# A minibinder for an L,D-TPase domain

The target was an L,D-TPase catalytic domain-containing protein from the Microgenomates group.

Target sequence: MGRKHIYVNLKTQTLSAYYGDELFMETPISSGLWGKTPTGEFTIWIKLRSTTMSGGSGADYYNLPNVPYVMFFSNSKVPASRGFSMHGTYWHNNFGHPMSHGCINMKTTDVAKLYEWANPQTDGNTTHSSKTNPGTKITIYNGS

Starting binder: DEEFEFFYAFAGIVSGMKSINEQFRFMMSFVEYASRDPELREDYKRRLRRAAGKDSARALRKAFVQVMREIRRELLAQ

Here is the predicted structure of the unmutated complex.
């Protein structure tokens, strides 16, 4: 078996996860509105089983308690401070269509499986990447 | 400013962690993947280590907010 790799097609709103040539998962997702989800090559730098996600200001303020299976990703152009992640979603079911502020929203049952499958190999409630436990690669693109 | 809309979210995530060690580990990972300048990144790590050594969650979180602001400044200067 080769390496694990996650592909996210923003045009089709579809995630596929491979181990070498072997398909592990293919599922609809919901990305950011108006192109807010970045394209490129990323890696998972940290995973959290559950966390509160909040942000914005004034009318754009949001607070989402107990967001499940959060996998933050980054690269040199889009550093960790930008806060992009894949995570579970209990507040809507509109998968296959963009809905978020830039994160990749997944059905909770799907992301639970992806979370346990993806590197860094899961260890407790918070899992850090390292040289010995590196994050799975993610390619985010706009397929035409 | 939009590119840092999650700035306070990470401070909130840290505050939800139950131990100083968990908070420190998160902060170190964040700095590793958030800061681009190797010399600044090592400085941020040293300051967080010093704050963690005080065994005070408040001191550690205060140091983290300061480091986050400096990372923002670093990235905006690029």

All structures and outcomes here were computed, and none was measured by experiment.

## Helix 2 beside the target's P79–S81 stretch

Round 1 tried A34W, and the consequence was a large loss in predicted binding. Binder A34 had only grazed target P79, A80 and S81. The variant could not be placed reliably, perhaps because an indole ring needed more room than this spot offered.

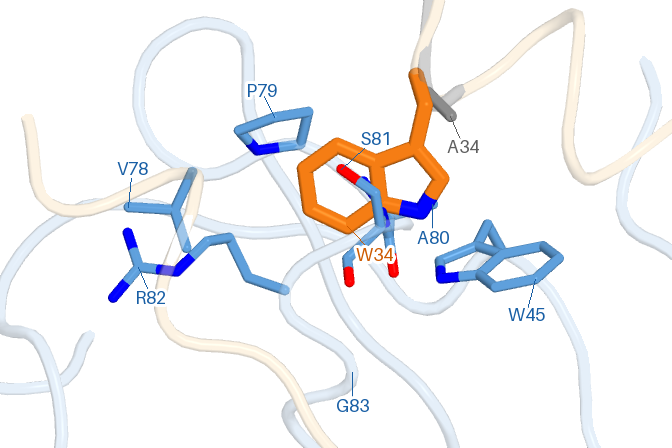
A34W laid onto the earlier pose near target P79, A80 and S81, with the old side chain gray, the new orange and target residues blue. Throughout, dashed lines are the polar contacts of just the one model drawn; a bond that most other predictions lack is treated as absent in the text.

In round 2, the A34S variant's modelled interaction gained strength, and it became the incumbent, the design carried forward. Serine formed a hydrogen bond to the backbone of target S81, suggesting that a hydroxyl could reach a partner without crowding it.

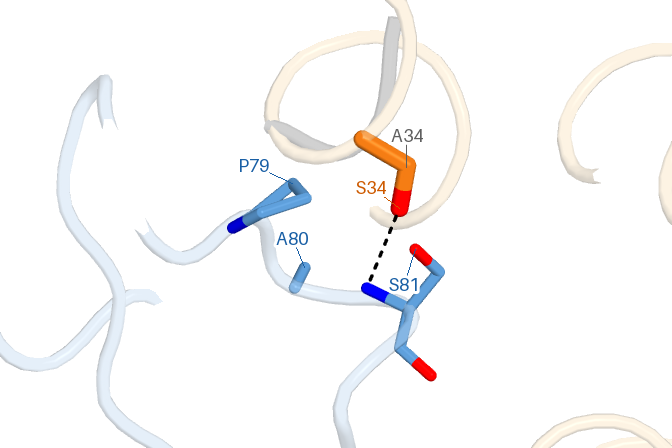
A34S beside target P79, A80 and S81.

Round 3, F30T + S34I, amounted to a severe downgrade in predicted binding. Binder F30 had rested against target W45 and S81, while S34 supplied the new hydrogen bond. With both ring and serine gone, no dependable pose emerged, and either replacement could have been responsible.

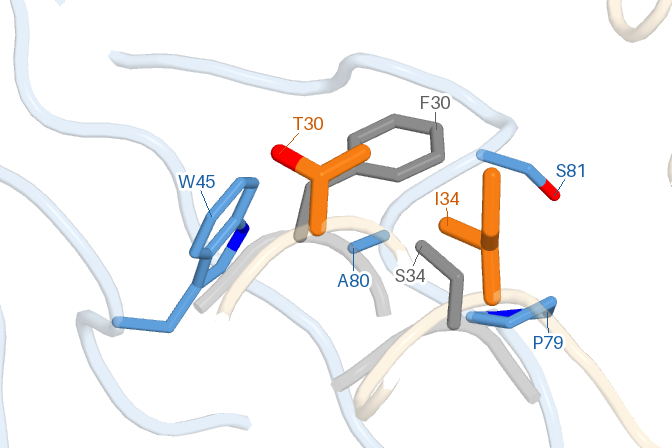
F30T + S34I near target W45, A80 and S81.

## Helix 1, with positions on helices 2 and 4

In round 4, the E5T + R25P variant was predicted to associate less readily than the incumbent. Binder E5 had packed against target G56, and binder R25 against target H128, but their replacements made only glancing contact. Proline may also have strained helix 2, although its effect was not isolated.

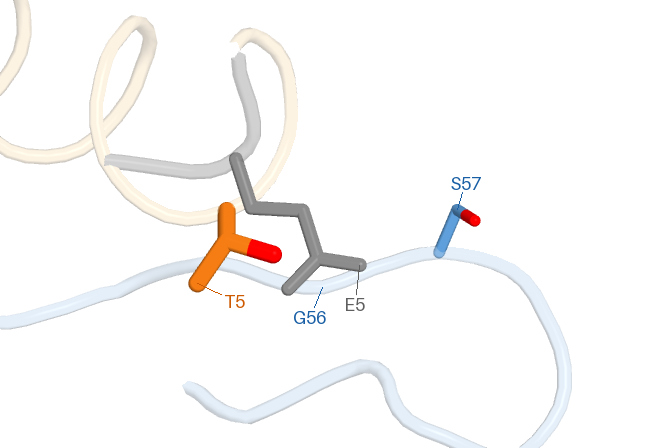
E5T beside target G56 and S57.

The round 5 binder, bearing E2D + E3K, was expected to engage about as tightly as the incumbent, which stayed. Position 2 traded a faint contact with target K36 for one with R82. Position 3 still lay against target R82 despite its reversed charge, and added a hydrogen bond through its own backbone.

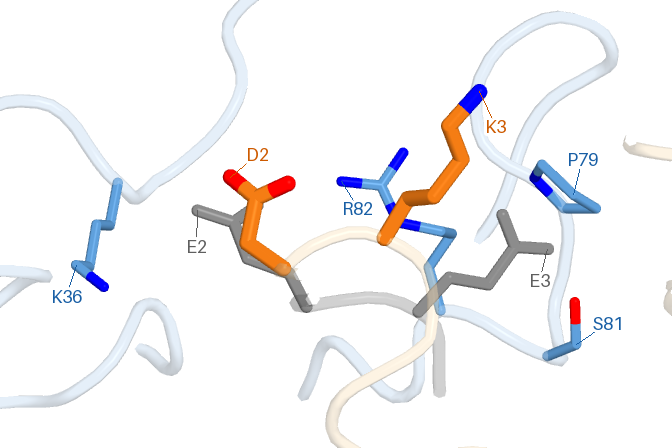
E2D + E3K near target K36 and R82.

With I13D + L75M in round 6, computed binding appeared far weaker, and no trustworthy pose was found. Binder I13 had contacted target T51 and F72, and binder L75 target P79. Burying a carboxylate beside F72 was a plausible cost, though the replacements were not separated.

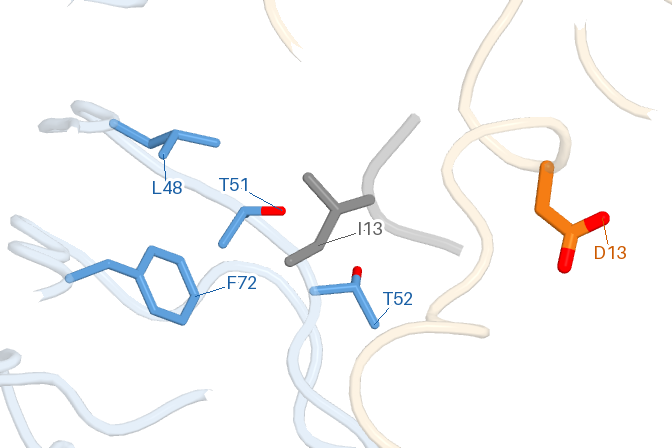
I13D laid onto the earlier pose near target L48, T51 and F72.

## Helix 2 across target W45

Round 7 introduced Y33V and brought a large predicted loss. Valine still touched target W45, but the backbone-to-backbone hydrogen bond with target A80 disappeared, as did helix 1 contacts with target R82 and G83. The short, branched side chain may have changed how the whole binder sat.

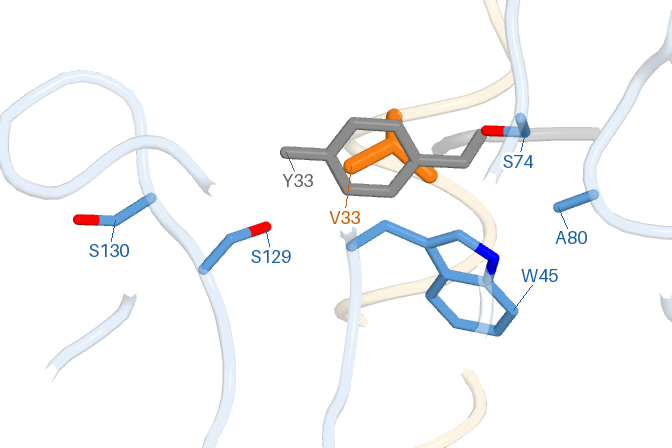
Y33V near target W45, A80 and S129.

In round 8, the S29D variant's modelled interaction lost strength against the incumbent. Aspartate preserved serine's contact with target W45 and its hydrogen bond to target H128, but binder F30 came away from W45. A larger, charged group may have disturbed the neighbouring aromatic packing.

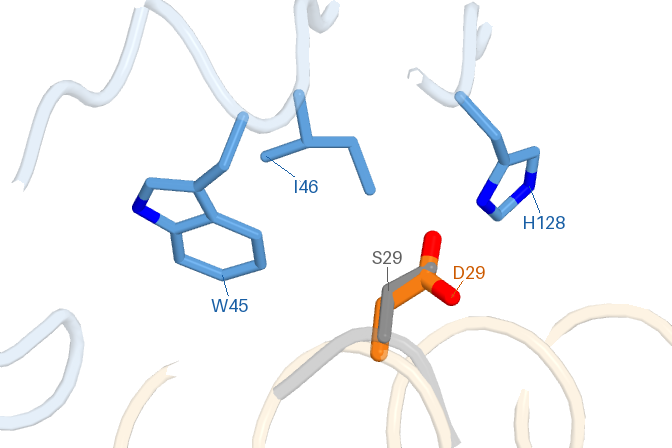
S29D beside target W45, I46 and H128.

## Helices 1 and 4 near target F72 and R82

Round 9, F6M + L75D, was a predicted upgrade and became the incumbent. Methionine maintained phenylalanine's contacts with target R82 and G83. Where leucine had leaned on target P79, aspartate formed a salt bridge with target R82, and binder Y33 gained a hydrogen bond to the backbone of target S130. The charge pair was an attractive explanation, but neither replacement was tested alone.

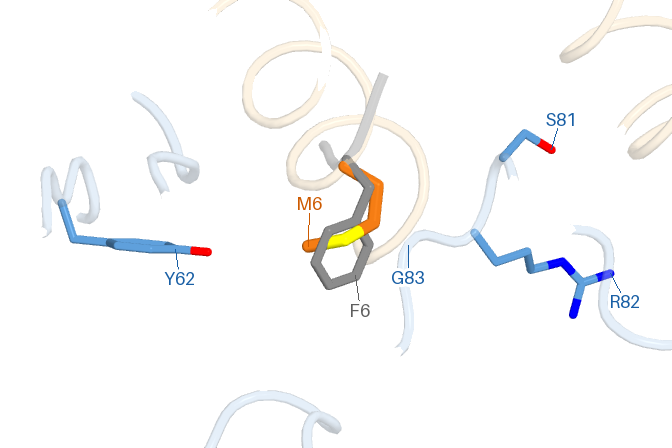
F6M near target S81, R82 and G83.

In round 10, the A9F + F10W variant was computed to associate more readily than the incumbent, and both replacements were kept. Binder A9 had scarcely reached target S54, whereas phenylalanine lay against target M53 and F72. Tryptophan retained position 10's contacts with target W45, F72, S81 and G83, and added a hydrogen bond to the S81 backbone. Extra nonpolar burial and the indole NH could each have helped.

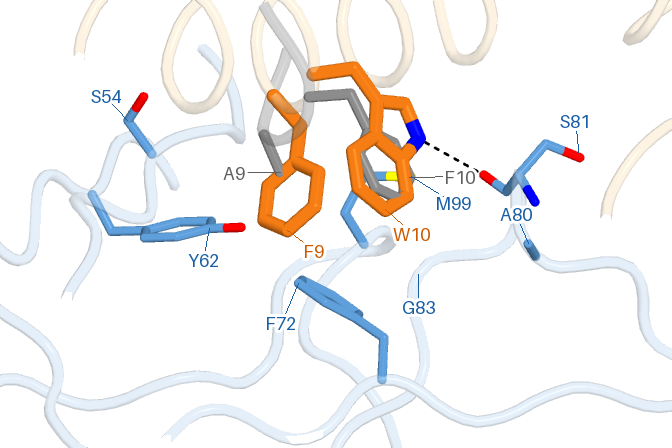
A9F + F10W near target S54, F72, S81 and G83.

## The adjoining faces of helices 1 and 2

The round 11 binder, bearing E32D + Y33L, was predicted to engage less tightly than the incumbent. Position 32 lost a marginal contact with target K131. Leucine held on to target W45 and A80 but lacked tyrosine's packing against target S129 and hydrogen bond to S130, probably for want of length and a hydroxyl.

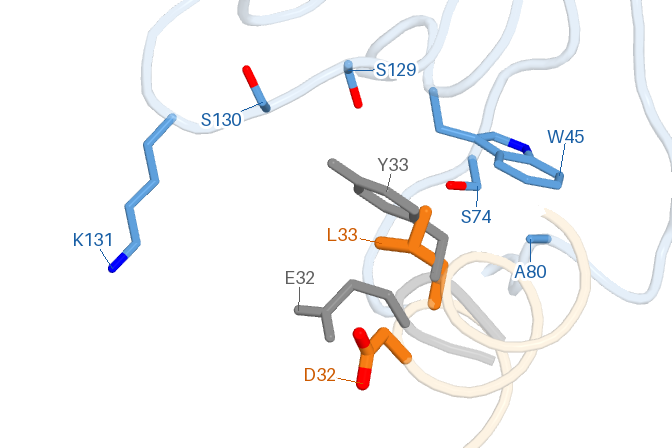
E32D + Y33L near target W45, S129, S130 and K131.

With M6N + S34L in round 12, modelled binding appeared much weaker. Position 6 touched the target only lightly before and after. Leucine met target S81 without serine's hydrogen bond, and the salt bridge between binder D75 and target R82 vanished. Though not isolated here, bulk at position 34 again accompanied a large loss.

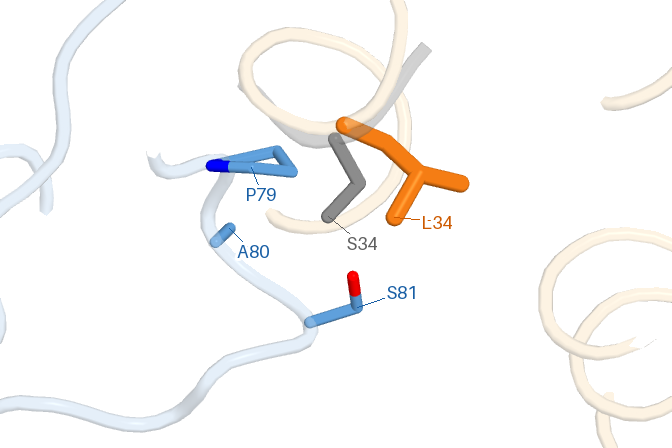
S34L beside target P79, A80 and S81.

Round 13 tried F26Y, and the result was a predicted loss. Both rings sat against target W45 and I46, so the contacts did not explain it. One possibility was that the added hydroxyl shed water without finding a partner.

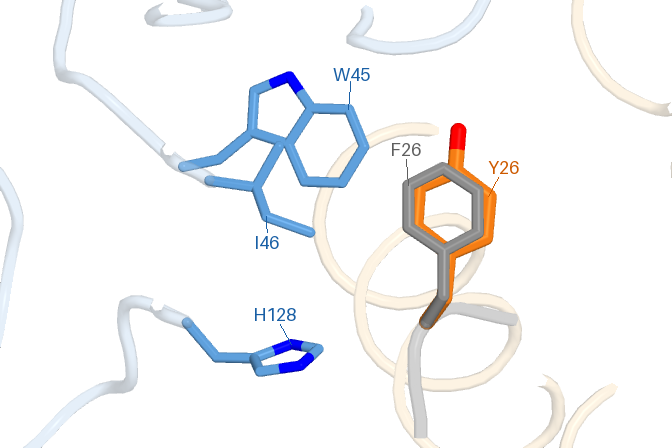
F26Y near target W45, I46 and H128.

In round 14, the F9N + E32Q variant's computed interaction lost strength against the incumbent. Position 9 exchanged its packing against target M53 and F72 for contact and a backbone hydrogen bond with target S54, while binder Q32 found no lasting partner. The pose shifted, and binder Y33 lost its bond to target S130. The new polar contact apparently could not offset these changes.

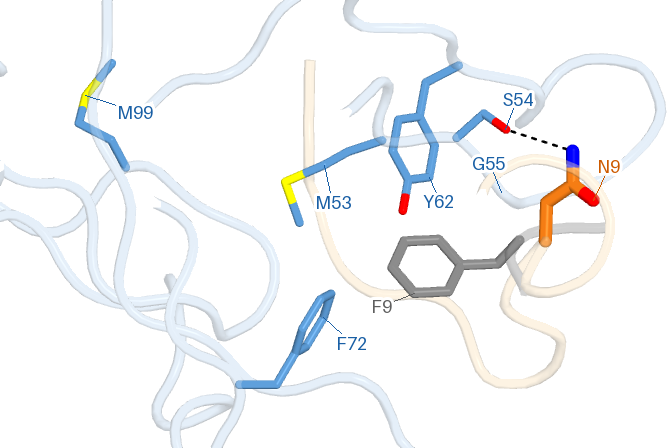
F9N near target M53, S54 and F72.

Round 15, W10N + R25H, counted as a downgrade in predicted binding. Asparagine sustained none of tryptophan's contacts with target W45, F72, S81 and G83. Histidine stayed against target H128, as arginine had, and added a hydrogen bond to it.

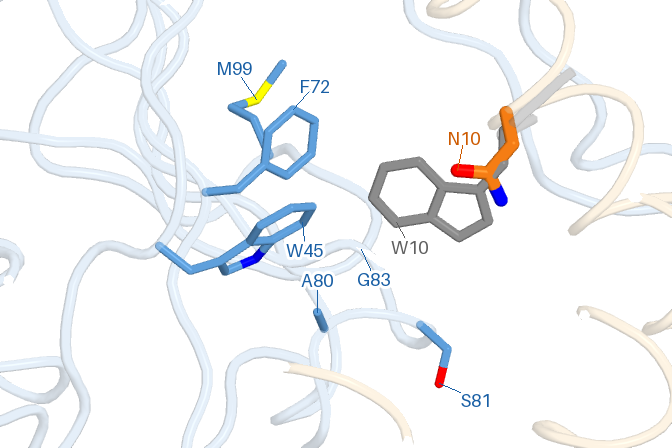
W10N near target W45, F72, S81 and G83.

In round 16, the variant with R25H alone was expected to associate about as readily as the incumbent, and was not kept. Histidine merely brushed target H128, so arginine's closer packing seemed dispensable. This pointed to W10N as the likely cause of the preceding loss.

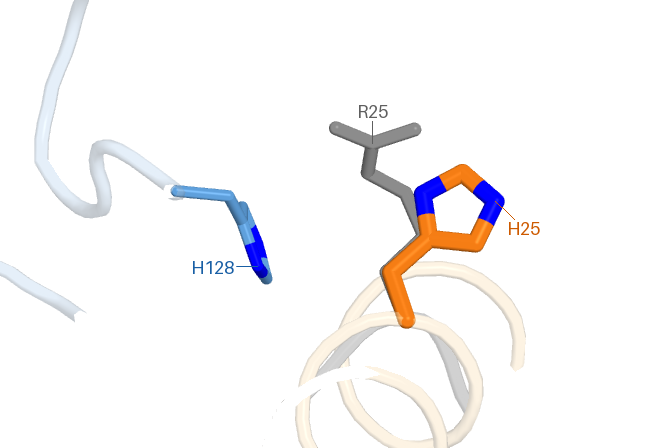
R25H beside target H128.

The round 17 binder, bearing E5V + Y33T, was modelled as engaging less tightly than the incumbent. Valine kept contact with target G56 and added G55. Threonine retained the contacts with target W45 and A80 but not S129 or S130, again suggesting that tyrosine's reach mattered.

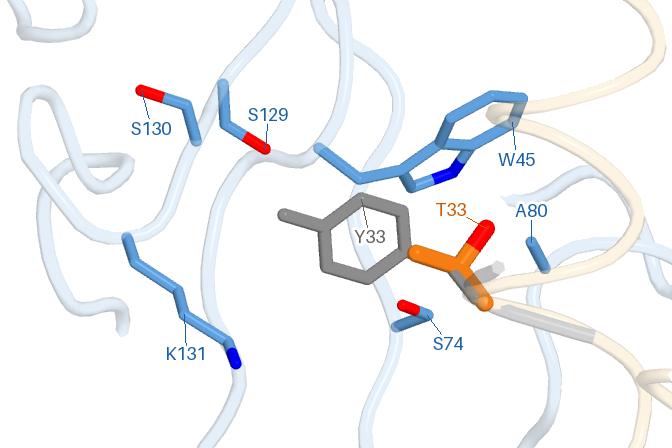
Y33T near target W45, A80, S129 and S130.

With F26E in round 18, predicted binding appeared far weaker, and the complex could not be modelled with confidence. Phenylalanine had covered target W45 and I46, a nonpolar patch that probably offered nothing to repay the cost of burying a charge.

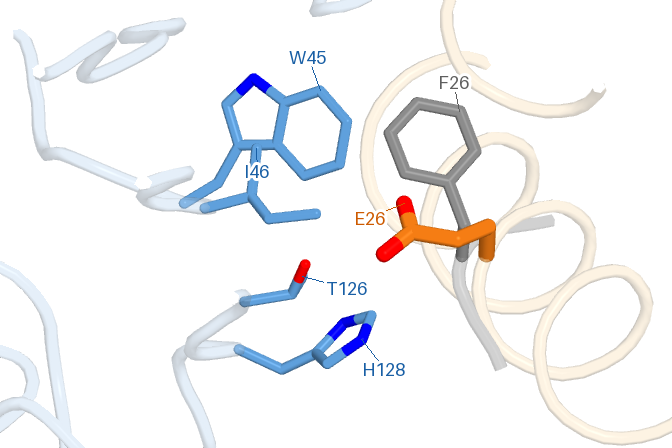
F26E near target W45, I46 and H128.

## The whole interface

The best design came from round 10 and carried F6M + A9F + F10W + S34 in place of A34 + L75D. Its predicted binding was far better than the starting binder's, and its interface was modelled with confidence.

Final binder: DEEFEMFYFWAGIVSGMKSINEQFRFMMSFVEYSSRDPELREDYKRRLRRAAGKDSARALRKAFVQVMREIRREDLAQ

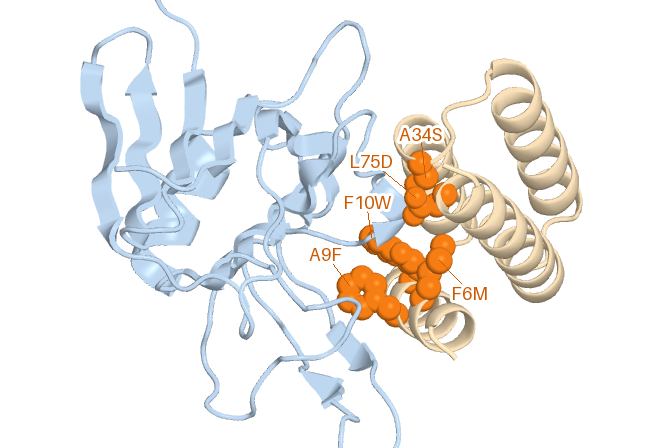
The final complex, with the target pale blue, the binder pale orange and side chains that differ from the start as orange spheres.

The predictions favored aromatic side chains over the target's nonpolar surface: binder F9 against target M53 and F72, binder W10 against target W45 and F72, and binder F26, F30 and Y33 around target W45. Single replacements supported phenylalanine at 26 and tyrosine at 33. The case for binder F9, W10, F30 and a nonpolar I13 rested on paired replacements.

Around that core, the predictions favored well-placed polar groups: hydrogen bonds from binder S34 and W10 to the backbone of target S81, a small neutral serine at 29 facing target H128, and possibly an aspartate at 75 opposite target R82. Binder positions 2 and 3 tolerated the changes tried, and 25 accepted histidine. The changes to avoid were bulk at 34, negative charge at 26 or 29 and probably 13, an added hydroxyl at 26, smaller side chains in place of the core aromatics, and probably proline within helix 2.